User: The target is a MmcQ/YjbR family DNA-binding protein from Bacillota, with this sequence: MTFQETISAYIQERYQITPDFPFKKHPDYLVFRHPRNAKWFALIMPLDAQLLGATENKQLTILTVKLAPELIALLKNQPGYFPAYHMNKEHWLSLSEEIPLSQVFSFIDESYQRSY

The starting binder is a nanobody: DVQLVESGGGSVQAGGSLRLSCAASGKRIYDLTAGWFRQAPGKEREGVAAGSNAGDTTYYADSVKGRFTVSLDNAENTVYLQMNSLKPEDTALYYCAATEDLFITKISPKNFDYWGQGTQVTVSS

Here is the predicted structure of the unmutated complex.
Amino acid sequence: MTFQETISAYIQERYQITPDFPFKKHPDYLVFRHPRNAKWFALIMPLDAQLLGATENKQLTILTVKLAPELIALLKNQPGYFPAYHMNKEHWLSLSEEIPLSQVFSFIDESYQRSY
Amino acid sequence: DVQLVESGGGSVQAGGSLRLSCAASGKRIYDLTAGWFRQAPGKEREGVAAGSNAGDTTYYADSVKGRFTVSLDNAENTVYLQMNSLKPEDTALYYCAATEDLFITKISPKNFDYWGQGTQVTVSS
Repeated sequence: MTFQETISAYIQERYQITPDFPFKKHPDYLVFRHPRNAKWFALIMPLDAQLLGATENKQLTILTVKLAPELIALLKNQPGYFPAYHMNKEHWLSLSEEIPLSQVFSFIDESYQRSY
Repeated sequence: DVQLVESGGGSVQAGGSLRLSCAASGKRIYDLTAGWFRQAPGKEREGVAAGSNAGDTTYYADSVKGRFTVSLDNAENTVYLQMNSLKPEDTALYYCAATEDLFITKISPKNFDYWGQGTQVTVSS
């Protein structure tokens, strides 16, 4: 399963939430939002890695989640993490598929709670 | 396809408050970056405040920080501008504006696609 499929399956199983595709110019970007208040808690964006500062022109899929600012400050300079792409960099963090899934799922759960 | 209709303008004494409303139709406000611009006589249109509730992003001009608050209400599909501690220099025609570009980091008229008709705010000494 792809990184996107794995995350989508986790969110579906745990929260019964399916993604939205709100970006006209980026129809392959998807968003998971709380049903109660429509706030976003996870974004999945396939993009060119050069947009994140990489030297290679290759496709990369990132997950962007809302985390505690102190956790973001700790993680943002570590391999596989990036300052949030387009989102508020104090409250959001982007990560790639090289991050272990157990950590990825934990961050999704924290983002869900922080956005509720 | 998106239509924006402003209301809530009027006259007030300096130090007073007003709340502007902008009713949106044609698209959910949560899927837009939305906000407010103003144009005083003889001046260029300037950004006042904008944001997206979906992304928790807000922008304020330095001249209004701490006095103005932008908010979006999904249930009413409406953008608000709460204006407190009003000054005569806040006198202007206020426009609601929106764009489908959720990644705007800069509030400039050229980055917004949809515009309301404007509502006049007049602050007297």

What is the site like?

Expert: It is mostly loops, with a few strand residues. The target offers aromatic and nonpolar side chains such as F23, W40 and M87, among basic ones such as K25 and R33. Every structure and change in binding here comes from a computational model assessing predicted interfaces, not from measurement. Numbering is sequential along each chain, with no antibody scheme.

User: What does G55S do in the binder's CDR2?

Expert: G55 only grazes the target's W40, M87 and W92. With serine, the nanobody is predicted to bind much more tightly, so this becomes the parent sequence, on which further swaps are made. S55 rests against M87 and forms a backbone-to-backbone hydrogen bond with target N88. Binder D56 trades its salt bridge to target K66 for contacts with N88, and binder Y30 gains target W40. Serine is less flexible than glycine and may steady the loop in a useful shape.

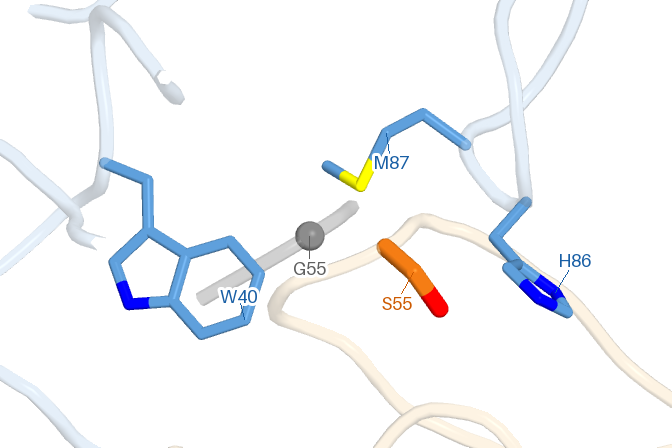
G55S, with the old residue in gray, the new in orange and target W40, H86 and M87 in blue. Only one of the repeated predictions is pictured each time, with dashes for its possible hydrogen bonds; a bond that most other predictions lack is treated as absent in the text.

User: And R28W, in CDR1?

Expert: R28 sits close to the target's R33, positive beside positive. The modelled interface improves, and the swap joins the parent sequence. W28 lies against target A38, so a likely repulsion gives way to nonpolar contact. CDR3 also changes partners: binder F103 leaves target F23 and M87 for H26 and Y85, and binder D113 replaces D101 in a salt bridge to target K25.

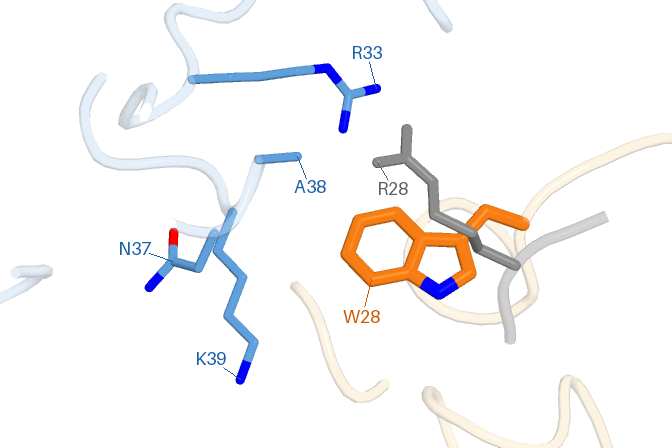
R28W beside target R33, N37, A38 and K39.

User: What about D56T in CDR2?

Expert: D56 leans on the target's N88 and hydrogen-bonds to it through the backbone. Threonine is expected to hurt badly. The model cannot place this variant reliably, so there are no new contacts to read. A side chain that branches near the backbone may disturb the turn that meets N88.

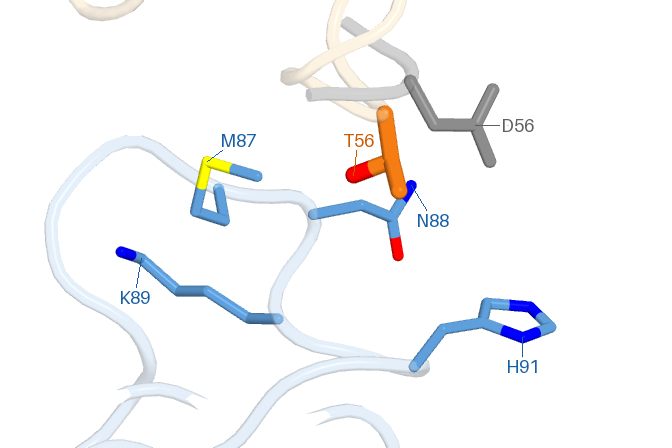
D56T laid onto the parent's pose, with target M87, N88, K89 and H91.

User: And D56P at the same position?

Expert: This step starts from the same aspartate against N88. Predicted binding is far weaker, again without a dependable pose, and D56 stays. Proline restricts the backbone and lacks an amide hydrogen. Since threonine also fares poorly, the loop may rely on aspartate's particular geometry or charge.

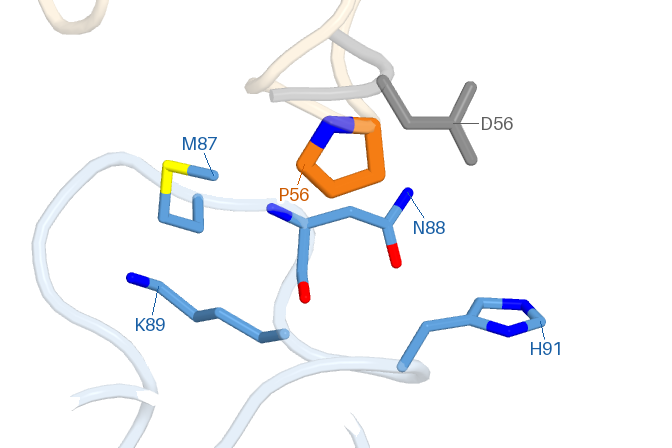
D56P overlaid on the parent's pose, near target M87, N88, K89 and H91.

User: How does W28M compare?

Expert: The binder's W28 touches target A38. Methionine is predicted to bind worse, so tryptophan remains. M28 still reaches A38, but binder F103 slips from target H26 and Y85 back to F23, and the salt bridge from binder D113 to target K25 disappears. Both side chains are neutral, which suggests that the broad, rigid ring offers something beyond removing a charge.

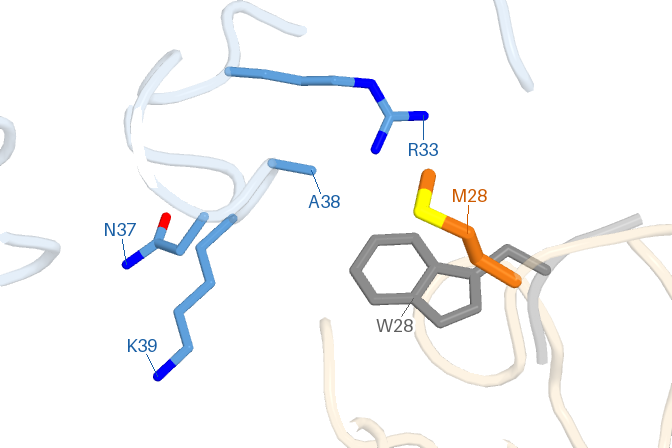
W28M with target R33, N37, A38 and K39.

User: What happens with L102Y in CDR3?

Expert: L102 nestles among the target's F23, W40 and M87. Predicted binding is essentially unchanged, and the parent sequence keeps leucine. Tyrosine holds those contacts and adds target L43 and H86, while binder F103 regains F23. The cost of accommodating a larger, more polar group may offset the extra contact.

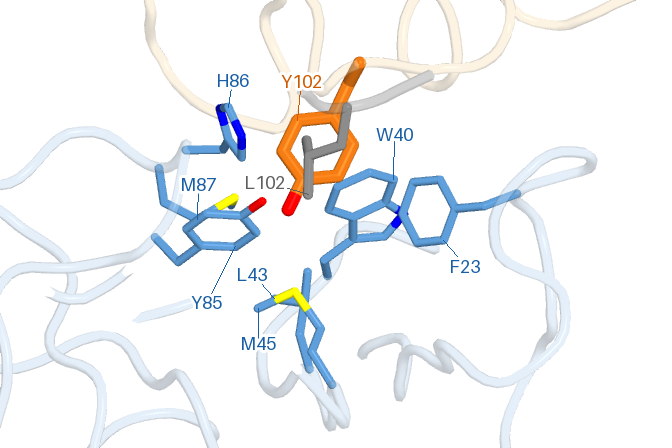
L102Y among target F23, W40, L43, M45, Y85, H86 and M87.

User: And A54T in CDR2?

Expert: A54 sits against the target's W40. The modelled interface deteriorates sharply, and the swap is dropped. No trustworthy arrangement emerges for the variant. Perhaps the space beside the tryptophan ring admits a methyl group but not a branched side chain.

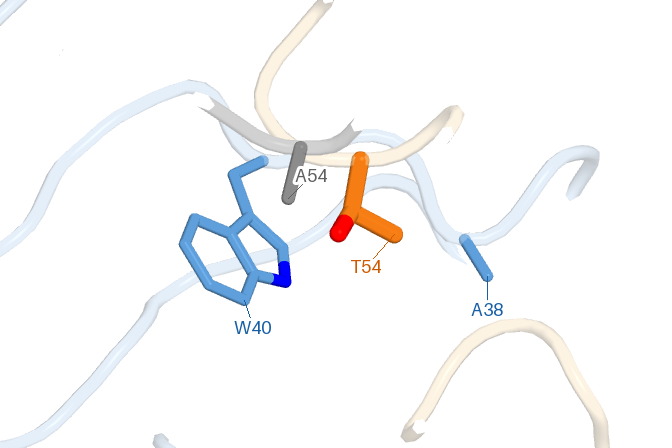
A54T next to target A38 and W40.

User: What does N111E do in CDR3?

Expert: N111 makes only glancing contact with target K25. The swap is expected to make little difference and is not carried forward. Glutamate could in principle pair with that lysine, but it finds no stable partner on the target, probably because it lies at the edge of the interface.

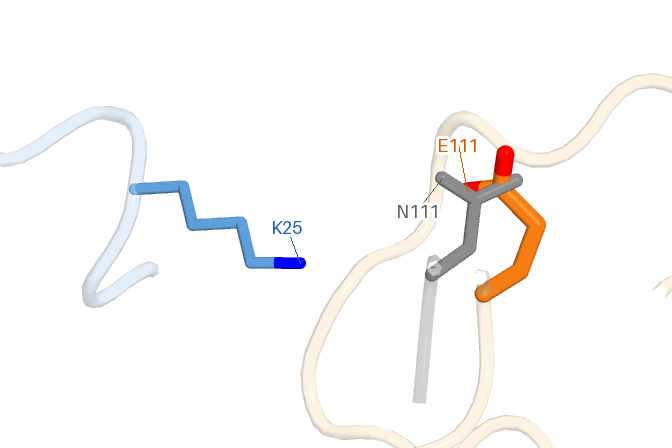
N111E and target K25.

User: What about A54W?

Expert: Again the starting point is alanine against target W40. By the model, this variant is much less likely to bind, so alanine stays. Its placement is uncertain, with no evidence that the two rings stack. As with threonine, crowding is a plausible cause.

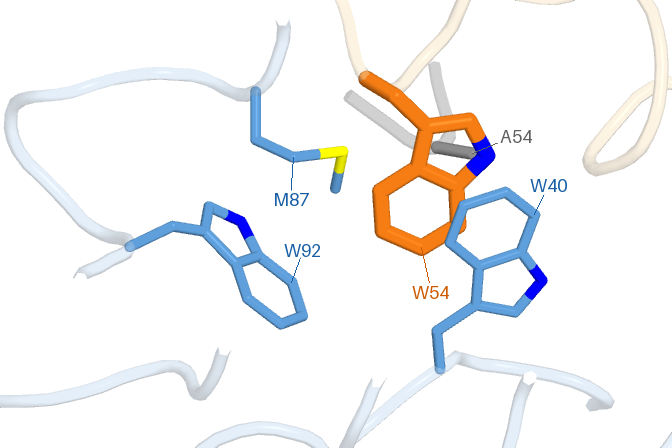
A54W with target W40, M87 and W92.

User: How does Y30E fare in CDR1?

Expert: Y30 lies along the target's K39 and W40 and hydrogen-bonds to the W40 backbone. Glutamate is predicted to bind far more weakly, and tyrosine is retained. The model settles on no clear complex. A negative charge near K39 apparently cannot replace a ring that supplies both a flat surface and a hydrogen bond.

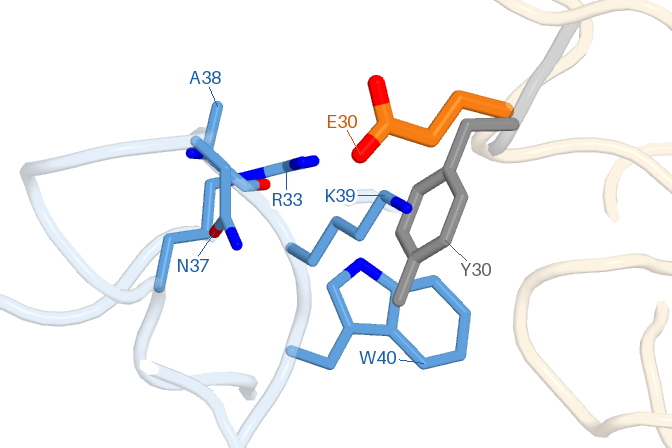
Y30E placed on the parent's pose, with target R33, N37, A38, K39 and W40.

User: And F103L in CDR3?

Expert: F103 contacts the target's H26, Y29, Y85 and H86. Leucine is expected to hurt, leaving the parent sequence as it is. L103 merely brushes H86, although binder L102 now reaches that histidine. Lost aromatic contact may contribute, but one swap cannot show that the position needs a ring.

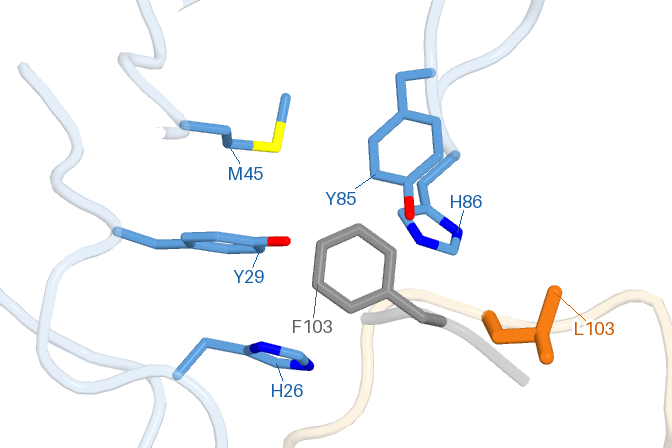
F103L near target H26, Y29, M45, Y85 and H86.

User: What about F103V?

Expert: This step replaces the same phenylalanine, set against target H26, Y29, Y85 and H86. The variant is predicted to bind better and becomes the parent sequence. V103 also just brushes H86, and binder L102 again gains that residue. Binder D101 adds a hydrogen bond to the backbone of target K25, while binder D113 loses its salt bridge to that lysine. The contacts at position 103 do not explain why valine and leucine diverge. Valine's compact, branched shape may let the neighboring loop residues sit better, outweighing the lost ring.

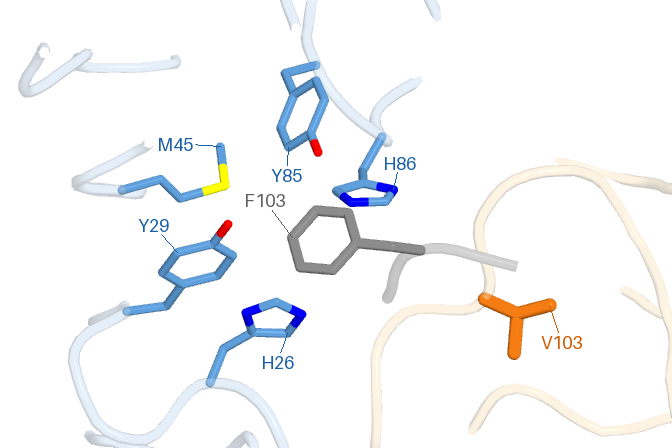
F103V near target H26, Y29, M45, Y85 and H86.

User: What does T57L do in CDR2?

Expert: T57 skims the target's H86, M87 and N88. The modelled interface is about as good as before, so threonine stays. Leucine makes fuller contact with M87 and N88, and the contacts do not reveal why that brings no clear gain.

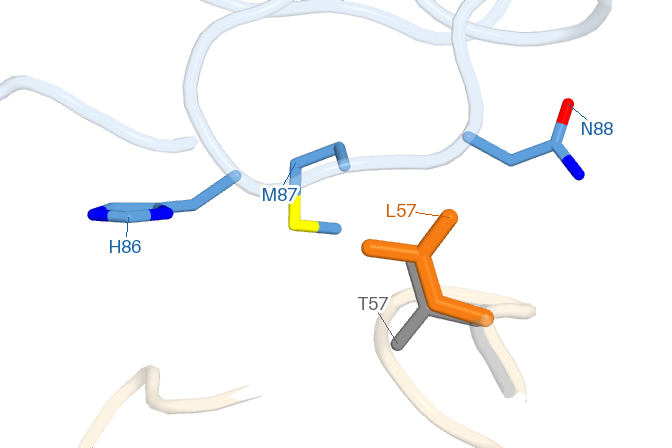
T57L beside target H86, M87 and N88.

User: And S52R, in the same loop?

Expert: S52 has no consistent contact with the target. Expected binding holds level, and the swap is not kept. Arginine reaches target W40, and binder T57 settles against target M87. Immobilizing a long, charged side chain may cost about as much as those contacts return.

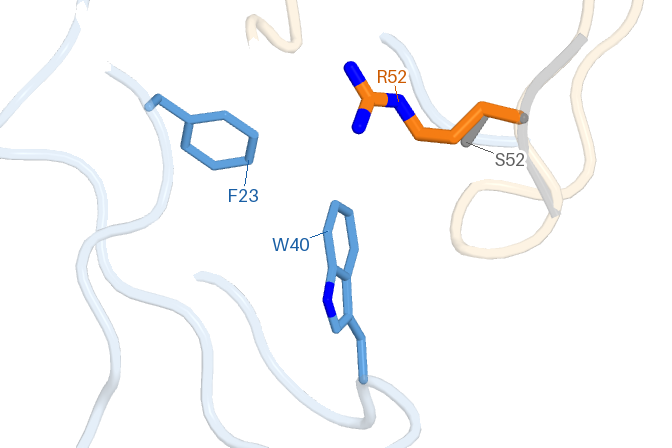
S52R with target F23 and W40.

User: How about A54D?

Expert: A54 still rests on target W40. Aspartate is predicted to bind far worse and is set aside. The variant has no convincing docked position. Burying a charge against the ring could be costly, but threonine, tryptophan and aspartate are all larger than alanine, so limited room is the simplest shared explanation.

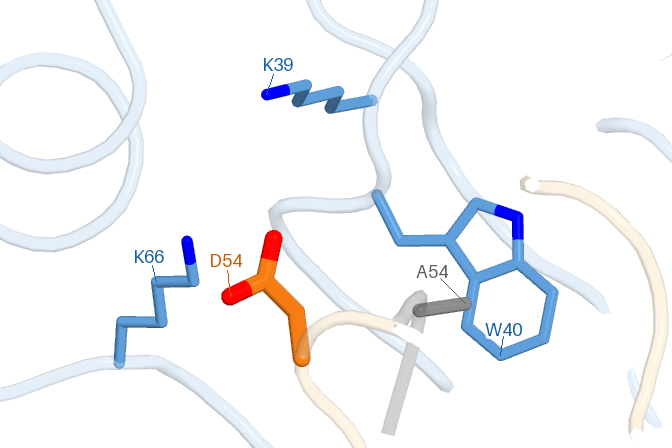
A54D superposed on the parent's pose, with target K39, W40 and K66.

User: What happens with L102G in CDR3?

Expert: In the current parent sequence, L102 touches the target's F23, Y29 and H86. Glycine makes binding much less likely, by the model, so leucine remains. No reliable complex is predicted. Removing the side chain probably empties a nonpolar patch and loosens the loop, which fits the earlier tolerance of bulky tyrosine.

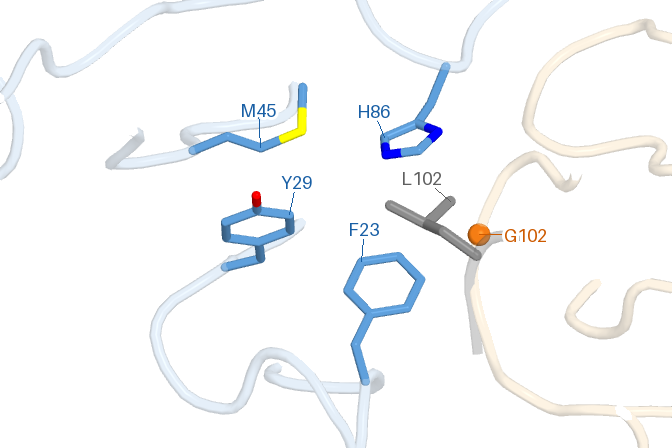
L102G laid onto the parent's pose, with target F23, Y29, M45 and H86.

User: Which design comes out best overall?

Expert: The one carrying G55S, R28W and F103V. It is predicted to bind far more tightly than the start, and its interface is modelled with confidence. Its sequence is: DVQLVESGGGSVQAGGSLRLSCAASGKWIYDLTAGWFRQAPGKEREGVAAGSNASDTTYYADSVKGRFTVSLDNAENTVYLQMNSLKPEDTALYYCAATEDLVITKISPKNFDYWGQGTQVTVSS

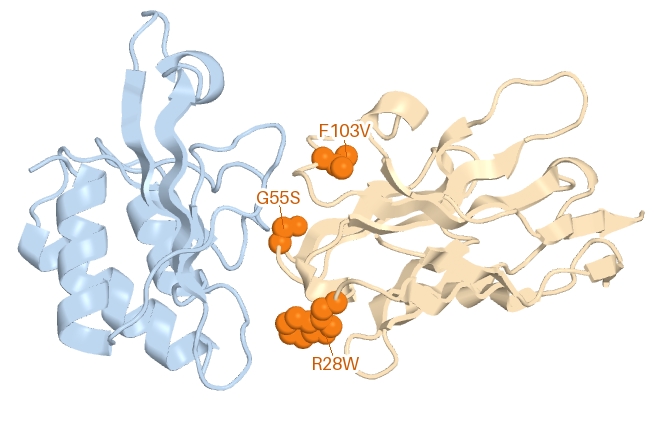
The whole final complex, with the target pale blue, the binder pale orange and the side chains that differ from the start as orange spheres.

User: So what does this target want from a binder?

Expert: In CDR1, the predictions favor aromatic residues and a complementary charge: W28 on target A38, Y30 along target K39 and W40, and D31 paired with target R33. In CDR2, they favor a small alanine at 54 against W40, followed by S55 and D56, whose backbones hydrogen-bond to target N88.

In CDR3, they favor a substantial hydrophobic side chain at 102, facing target F23, Y29 and H86, and valine over phenylalanine or leucine at 103. The final model also has binder E100, D101 and Y114 engaging the target's K24 and K25 loop, and binder I104 against H86, though no swap tests those positions.

The predictions argue against a positive charge beside target R33 and, on the binder, against enlarging A54, putting threonine or proline at 56, trading Y30 for an acid or stripping the side chain from 102. Extra contact alone, as at binder positions 52, 57 and 102, is not expected to tighten binding.